The binder covers a surface of a Rap1a immunity protein domain-containing protein from an unclassified Polynucleobacter. Part of this surface is helical, with hydrophobic side chains bordered by charged ones, and part is a loop that offers a phenylalanine ring and backbone groups for hydrogen bonding. All structures and binding outcomes here are computed predictions; none has been measured experimentally.

Target sequence: MKIIHIFSGLLMLLASQAAFSSMTVSNFENKSKTQSVDTYVLGLASGLNAANNALASNESTPLFCFPPFLKLSIANYKEIITLGIKDVSTNKLERQSLDIDPILLKKLIELYPCGYN

Starting binder, a minibinder of 78 residues: MSEAARRVLEGFTPLQRMLLKRFLRRYLEAVARGEDTEFPRRNVLSFFSGILPIRDGEPLSPENARTIAEVSEAVLAE

Computed backbone of the complex, before any changes:
């Protein structure tokens, strides 16, 4: 009986690992209200922030610089991705297979420049 | 619109104005629904924190509040 719960937990972990692929614009737009999109976007934003902070710690110029006060939620990151998707192409068929990861990064760089005038 | 507000508005890129518009809408929705406005307000103010002498946790001066209100009105109208 307890073995069934262990196998279910392992299957869920393996399924999570096997389901990890980059999120396309199509998946983001079609599944925008799902927990899986929210979880992906949170992980993406957290990873980008961690990488950006590592650049700053290593005497490199960070790619983007958040101003004081800013409190971006998952919903705010999704709004930024949406703005980036519209900016990439007006043709839905051309953009549908593109990954959202570089789209978000590019918009963060454009929205939050590091003030080098 | 005042000269100060015009200078601030002209300093924003079109992308920044589009995001500010979205943050303003979320702030106004929270106000209308009687929801907590702390995060929406902070996100709006973040656009001004390097331009106007505003400080986290302090009330806005009447001059700064007017400038922010004028810029916000212009962005919402776009």

The binder's second helix lays Leu15, Met18 and Leu19 on a patch formed by the target's Ile80, Leu83 and Leu111. Its third helix and the loop after it gather around target Phe69 and Lys71. Each trial mutates the incumbent, the best design so far, and is judged against it. Mutations are carried forward only when the variant becomes the new incumbent.

The first trial changes Arg26 to Tyr and Phe39 to Leu, and predicted affinity falls sharply. In the starting design, Arg26 forms a salt bridge with target Glu79, while Phe39 rests against target Lys71. Tyrosine cannot supply the positive charge for that bridge, a plausible cost, but either mutation could be responsible. The variant has no reliable bound structure from which to read new contacts.

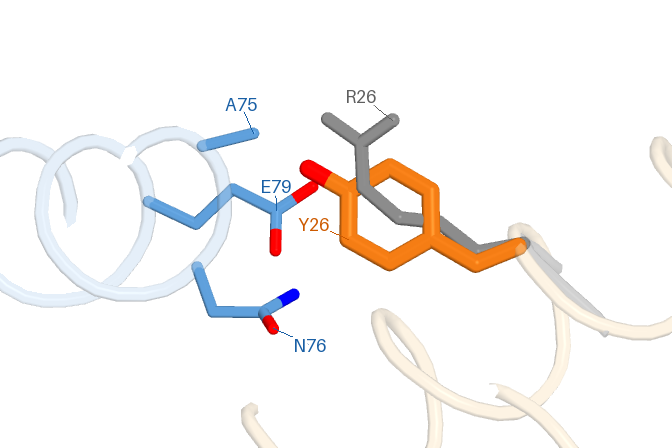
Arg26 to Tyr, overlaid on the incumbent's pose, with the old side chain in gray, the new one in orange, and target Ala75, Asn76 and Glu79 in blue. These views use one predicted model apiece and draw its polar contacts as dashes; a bond that most other predictions lack is treated as absent in the text.

Trial 2 changes Met18 to Glu. Predicted affinity rises, and this variant becomes the incumbent. Both side chains lie against target Leu83, so the contacts do not explain the gain. One possibility is that glutamate suits the edge of a hydrophobic patch, touching the leucine with its methylene groups while its charged end stays in water.

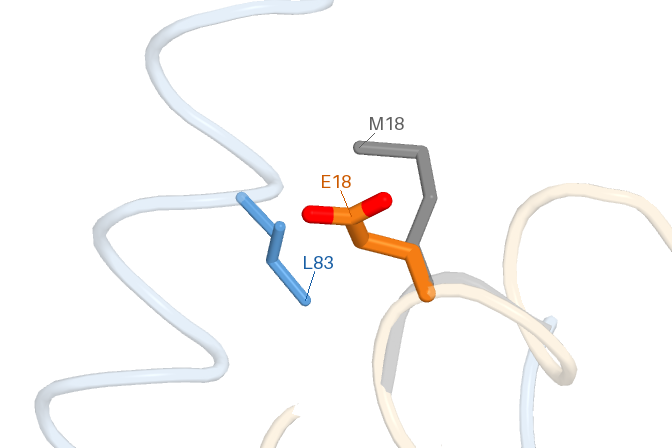
Met18 to Glu, beside target Leu83.

With Phe39 to Glu in trial 3, predicted affinity falls steeply. The ring that lay against target Lys71 is gone, and the binder can no longer be placed with confidence. An acid might seem a natural partner for lysine, but opposite charges help only when geometry lets them meet favorably.

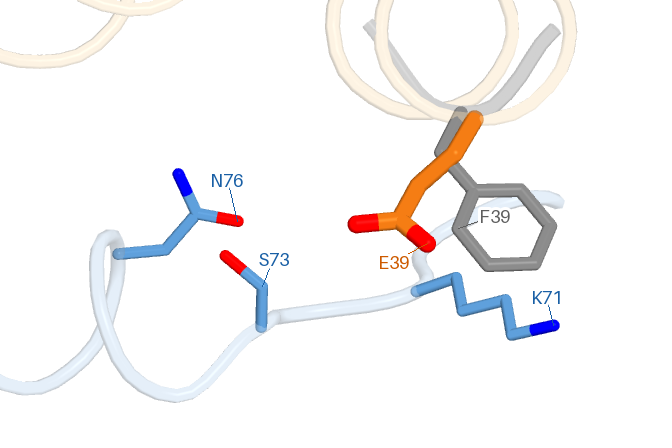
Phe39 to Glu, near target Lys71, Ser73 and Asn76.

Trial 4, Phe23 to Tyr, brings a large fall in predicted affinity. In the incumbent, Phe23 nestles among target Leu70, Leu72 and Asn76. Tyrosine adds only a hydroxyl group, which suggests that the site lacks either room for it or a hydrogen-bond partner to repay its removal from water.

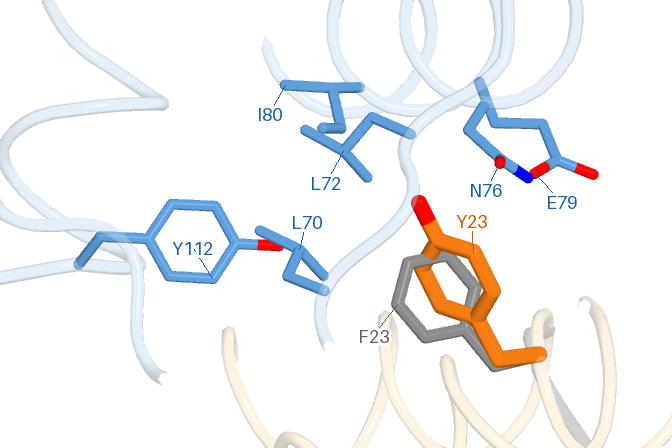
Phe23 to Tyr, overlaid on the incumbent's pose among target residues including Leu70, Leu72 and Asn76.

Trial 5 combines Glu18 to Ser with Leu45 to Val, and predicted affinity falls far below the incumbent's. Glu18 touches target Leu83, and Leu45 touches target Phe69. Both replacements are shorter and less favorable in a helix, so lost reach or weakened helices could be the cause, although the two mutations cannot be judged separately.

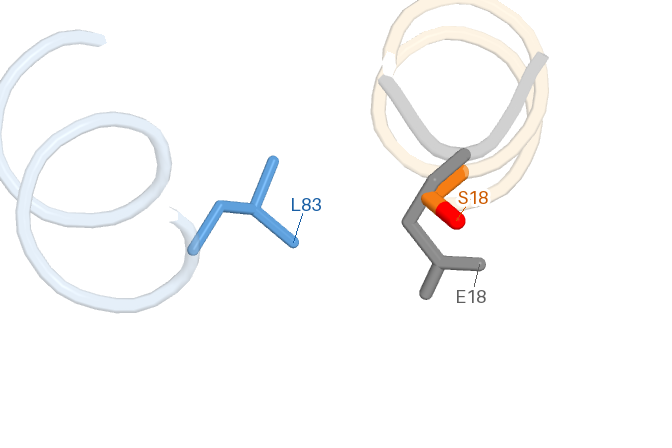
Glu18 to Ser, beside target Leu83.

In trial 6, Asn43 to Met, predicted affinity falls heavily. Asn43 lies against target Lys71 and makes hydrogen bonds to that residue's backbone and to target Asn76. Methionine has no amide to reproduce these bonds. Because hydrogen bonds are directional, they probably help set the position of the third helix on the target loop.

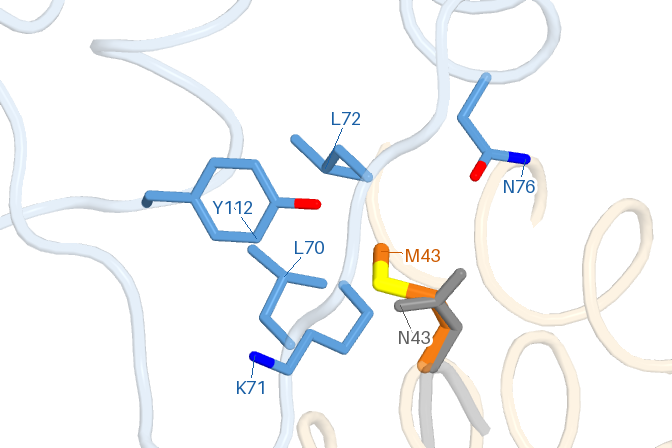
Asn43 to Met, overlaid on the incumbent's pose near target Leu70, Lys71, Leu72 and Asn76.

Arg42 to Asp and Ser46 to Ala come together in trial 7, where predicted affinity falls sharply. Arg42 donates a hydrogen bond to the backbone of target Phe69 and touches both Phe69 and the similarly charged Lys71. Ser46 sits against target Phe69 and Leu70. Any relief of charge repulsion is apparently outweighed, whether by the shorter side chain at 42, the missing hydroxyl at 46, or both.

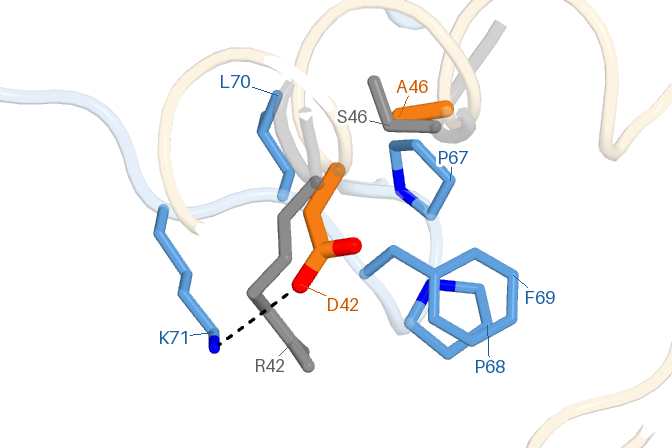
Arg42 to Asp and Ser46 to Ala, along the target loop from Pro67 to Lys71.

Trial 8 changes Ser49 to Gly, and the fall in predicted affinity is large. Ser49 meets target Pro68 and Phe69. Glycine leaves no side chain to fill that space, and its flexible backbone may also loosen this end of the third helix.

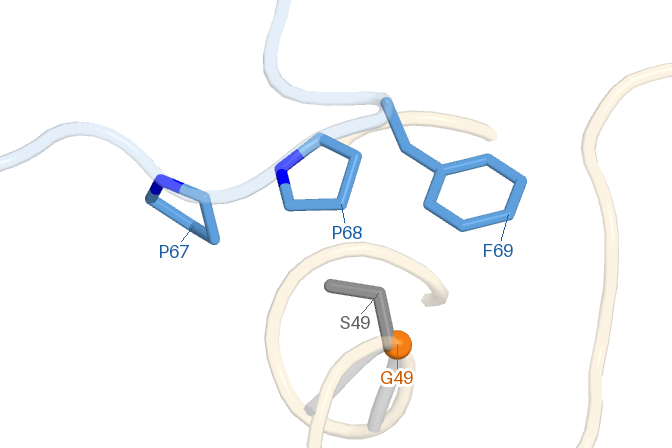
Ser49 to Gly, beside target Pro67, Pro68 and Phe69.

When trial 9 changes Glu18 to Ile, predicted affinity falls steeply. The residue's partner is target Leu83, yet a hydrophobic neighbor evidently does not make every hydrophobic side chain suitable. Isoleucine branches close to the backbone and may fit this helical site less well than the longer, more flexible glutamate or methionine.

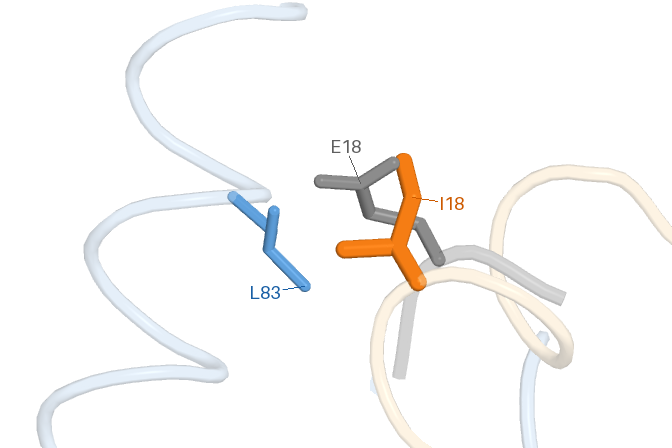
Glu18 to Ile, beside target Leu83.

Trial 10 changes Ile54 to Asn. Predicted affinity falls by a wide margin. Ile54 reaches from a binder loop to target Phe69, and a polar amide is probably a poor substitute for its hydrocarbon surface against the aromatic ring.

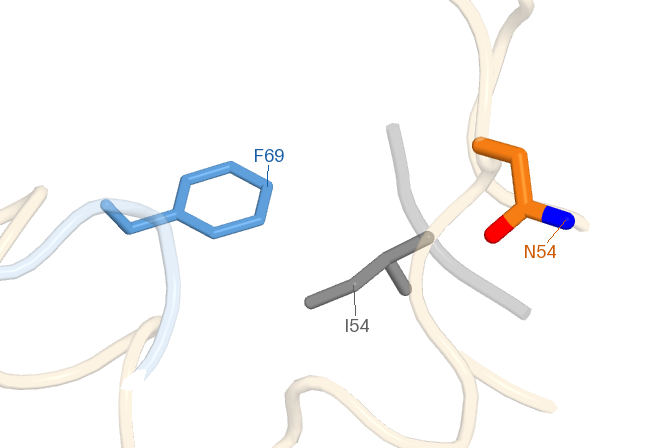
Ile54 to Asn, overlaid on the incumbent's pose next to target Phe69.

Trial 11 pairs Gln16 to Phe with Phe39 to Leu, and predicted affinity falls greatly. Gln16 touches target Leu111 and hydrogen-bonds to its backbone, a bond that a phenyl ring cannot make. The mutation at 39 also alters the packing against target Lys71. As in the first trial, that leucine arrives with a second mutation, so its own effect remains unknown.

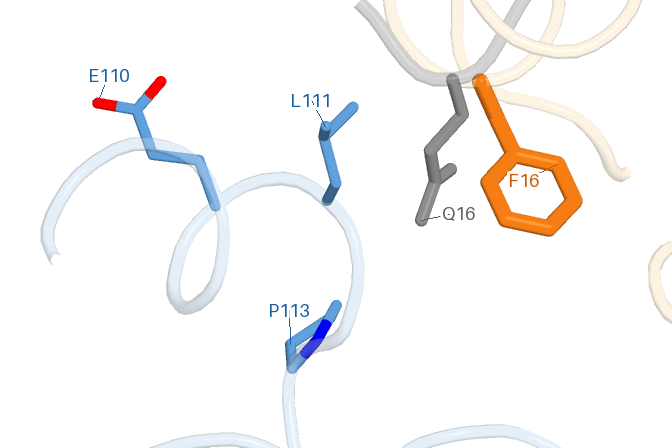
Gln16 to Phe, near target Glu110, Leu111 and Pro113.

With Leu19 to Met in trial 12, predicted affinity falls, though less severely. Leu19 contacts target Ile80, Leu83 and Leu111. Methionine keeps Ile80 and Leu111 but loses Leu83, while binder Leu15 picks up a contact with target Glu110. The forked tip of leucine seems to span this patch better than an unbranched chain.

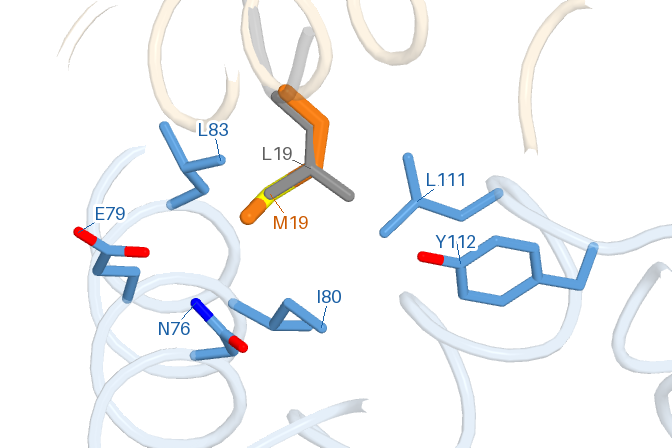
Leu19 to Met, among target residues including Ile80, Leu83 and Leu111.

Trial 13 changes Phe39 to Asp, and predicted affinity rises, so Asp39 joins Glu18 in the incumbent. Like the ring it replaces, aspartate rests against target Lys71. Its negative charge may complement the lysine, although no salt bridge is seen. Charge alone cannot be the explanation, since glutamate fares so poorly here; the shorter side chain may hold its carboxylate in a more suitable place.

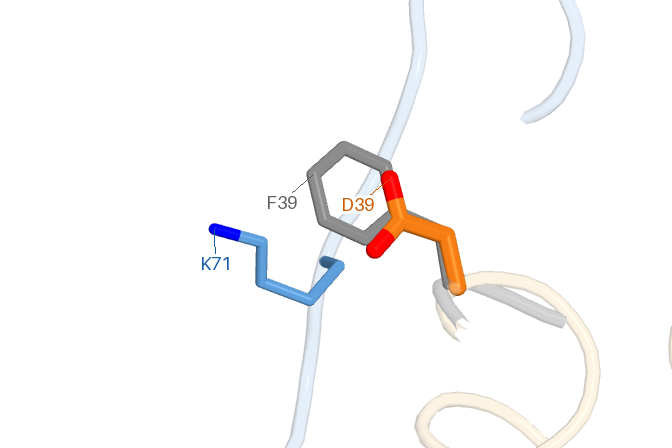
Phe39 to Asp, beside target Lys71.

Trial 14, Ile51 to His, gives a rise in predicted affinity, and His51 is carried forward. Neither side chain at this loop position makes persistent contact with the target. The interface therefore offers no explanation, and an effect on the binder's own loop is only a conjecture.

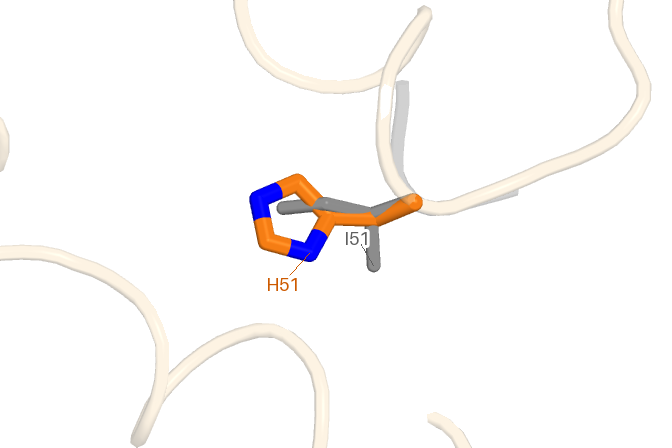
Ile51 to His, with no target residue near enough to be shown.

In trial 15, Arg42 to Ile, predicted affinity falls sharply. The incumbent's arginine lies along target Phe69 and Lys71 and hydrogen-bonds to the Phe69 backbone. Isoleucine gives up that bond, but it is also shorter and branched near its base, so shape may matter as much as polarity.

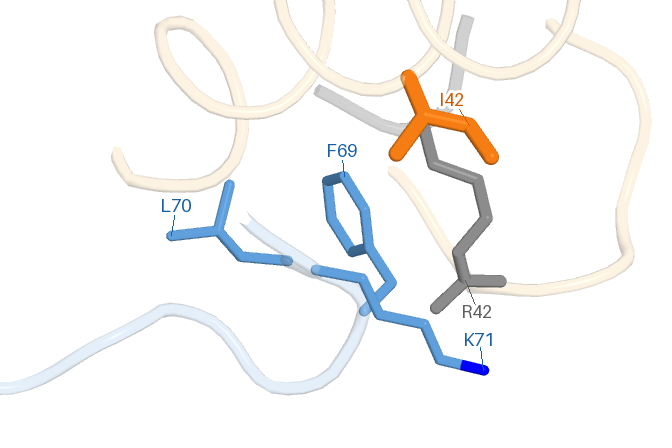
Arg42 to Ile, facing target Phe69, Leu70 and Lys71.

Trial 16 makes the mutations Arg26 to Ile and Arg42 to Phe, and predicted affinity falls a long way. The first removes the charge that pairs with target Glu79. The second puts a rigid ring where a flexible chain followed the target loop at Phe69 and Lys71. Either could account for the loss.

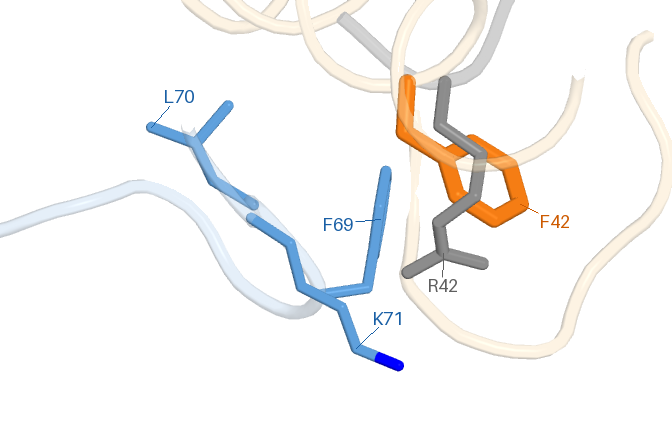
Arg42 to Phe, facing target Phe69, Leu70 and Lys71.

Trial 17 combines Gly11 to Ser with Arg42 to Met. Predicted affinity rises, and both mutations enter the incumbent. Met42 still touches target Phe69, without the backbone hydrogen bond or the Lys71 contact. Elsewhere, binder Phe23 regains contact with target Leu70, and binder Leu45 loses contact with Phe69. Methionine may preserve the flexible reach of arginine in a way that aspartate, isoleucine and phenylalanine cannot. Position 11 has no lasting target contact before or after, but replacing glycine could steady the first helix, so neither mutation can take sole credit.

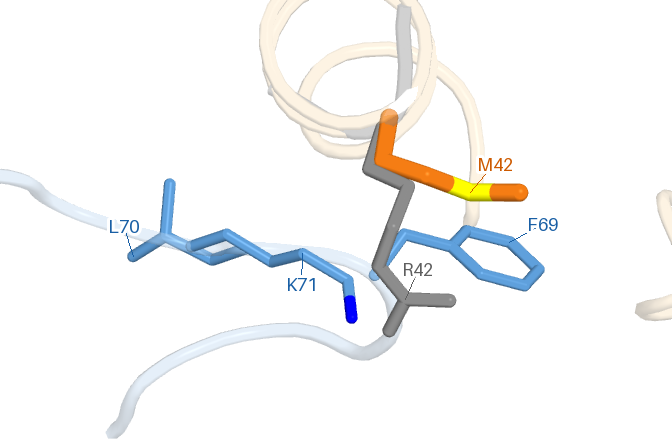
Arg42 to Met, facing target Phe69, Leu70 and Lys71.

With Ser46 to Phe in trial 18, predicted affinity falls steeply. The small serine sits against target Phe69 and Leu70, where a bulky ring would probably force helix and loop apart. No dependable model of the bound variant is available to confirm this.

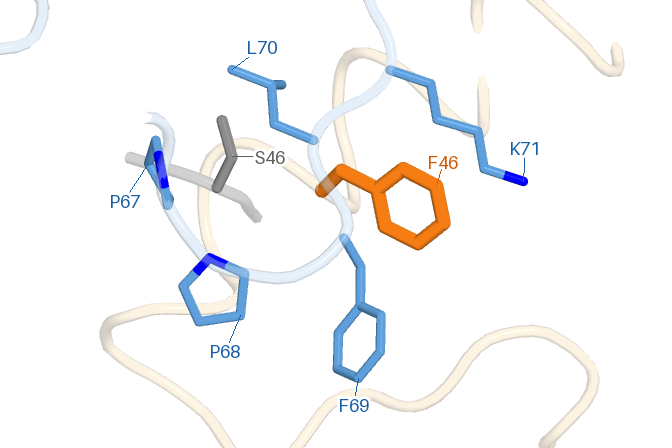
Ser46 to Phe, along the target loop from Pro67 to Lys71.

The best design overall is the variant from trial 17, which carries Gly11 to Ser, Met18 to Glu, Phe39 to Asp, Arg42 to Met and Ile51 to His. Its predicted affinity is far above that of the starting design, and its interface is modelled with confidence.

Final sequence: MSEAARRVLESFTPLQRELLKRFLRRYLEAVARGEDTEDPRMNVLSFFSGHLPIRDGEPLSPENARTIAEVSEAVLAE

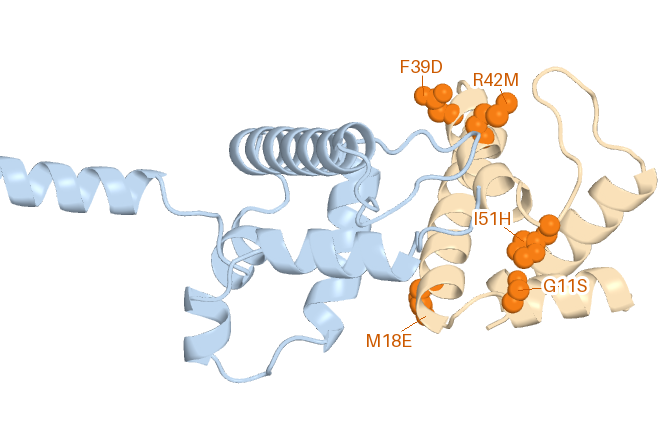
The whole final complex, with the target in pale blue, the binder in pale orange, and the side chains that differ from the start as orange spheres.

On the target's helical surface, the predictions favor closely fitted hydrophobic side chains with polar ones around them. Binder Leu19 spans target Ile80, Leu83 and Leu111, with binder Leu15 alongside. Binder position 23 prefers phenylalanine to tyrosine, and position 18 prefers glutamate to methionine or isoleucine. Gln16, bonded to the backbone of target Leu111, and Arg26, paired with target Glu79, appear worth keeping, although each is changed only in double mutants.

Along the target loop, the predictions favor the hydrogen-bonding amide of binder Asn43, small serines at 46 and 49, and hydrophobic Ile54 against target Phe69. Binder position 39 does best with aspartate beside target Lys71, and position 42 with a long, flexible side chain such as methionine or arginine. They argue against bulk at 46, glycine at 49, a polar amide at 54, isoleucine at 42 and glutamate at 39. On this surface, even an extra hydroxyl or methylene group can bring a large fall in predicted affinity.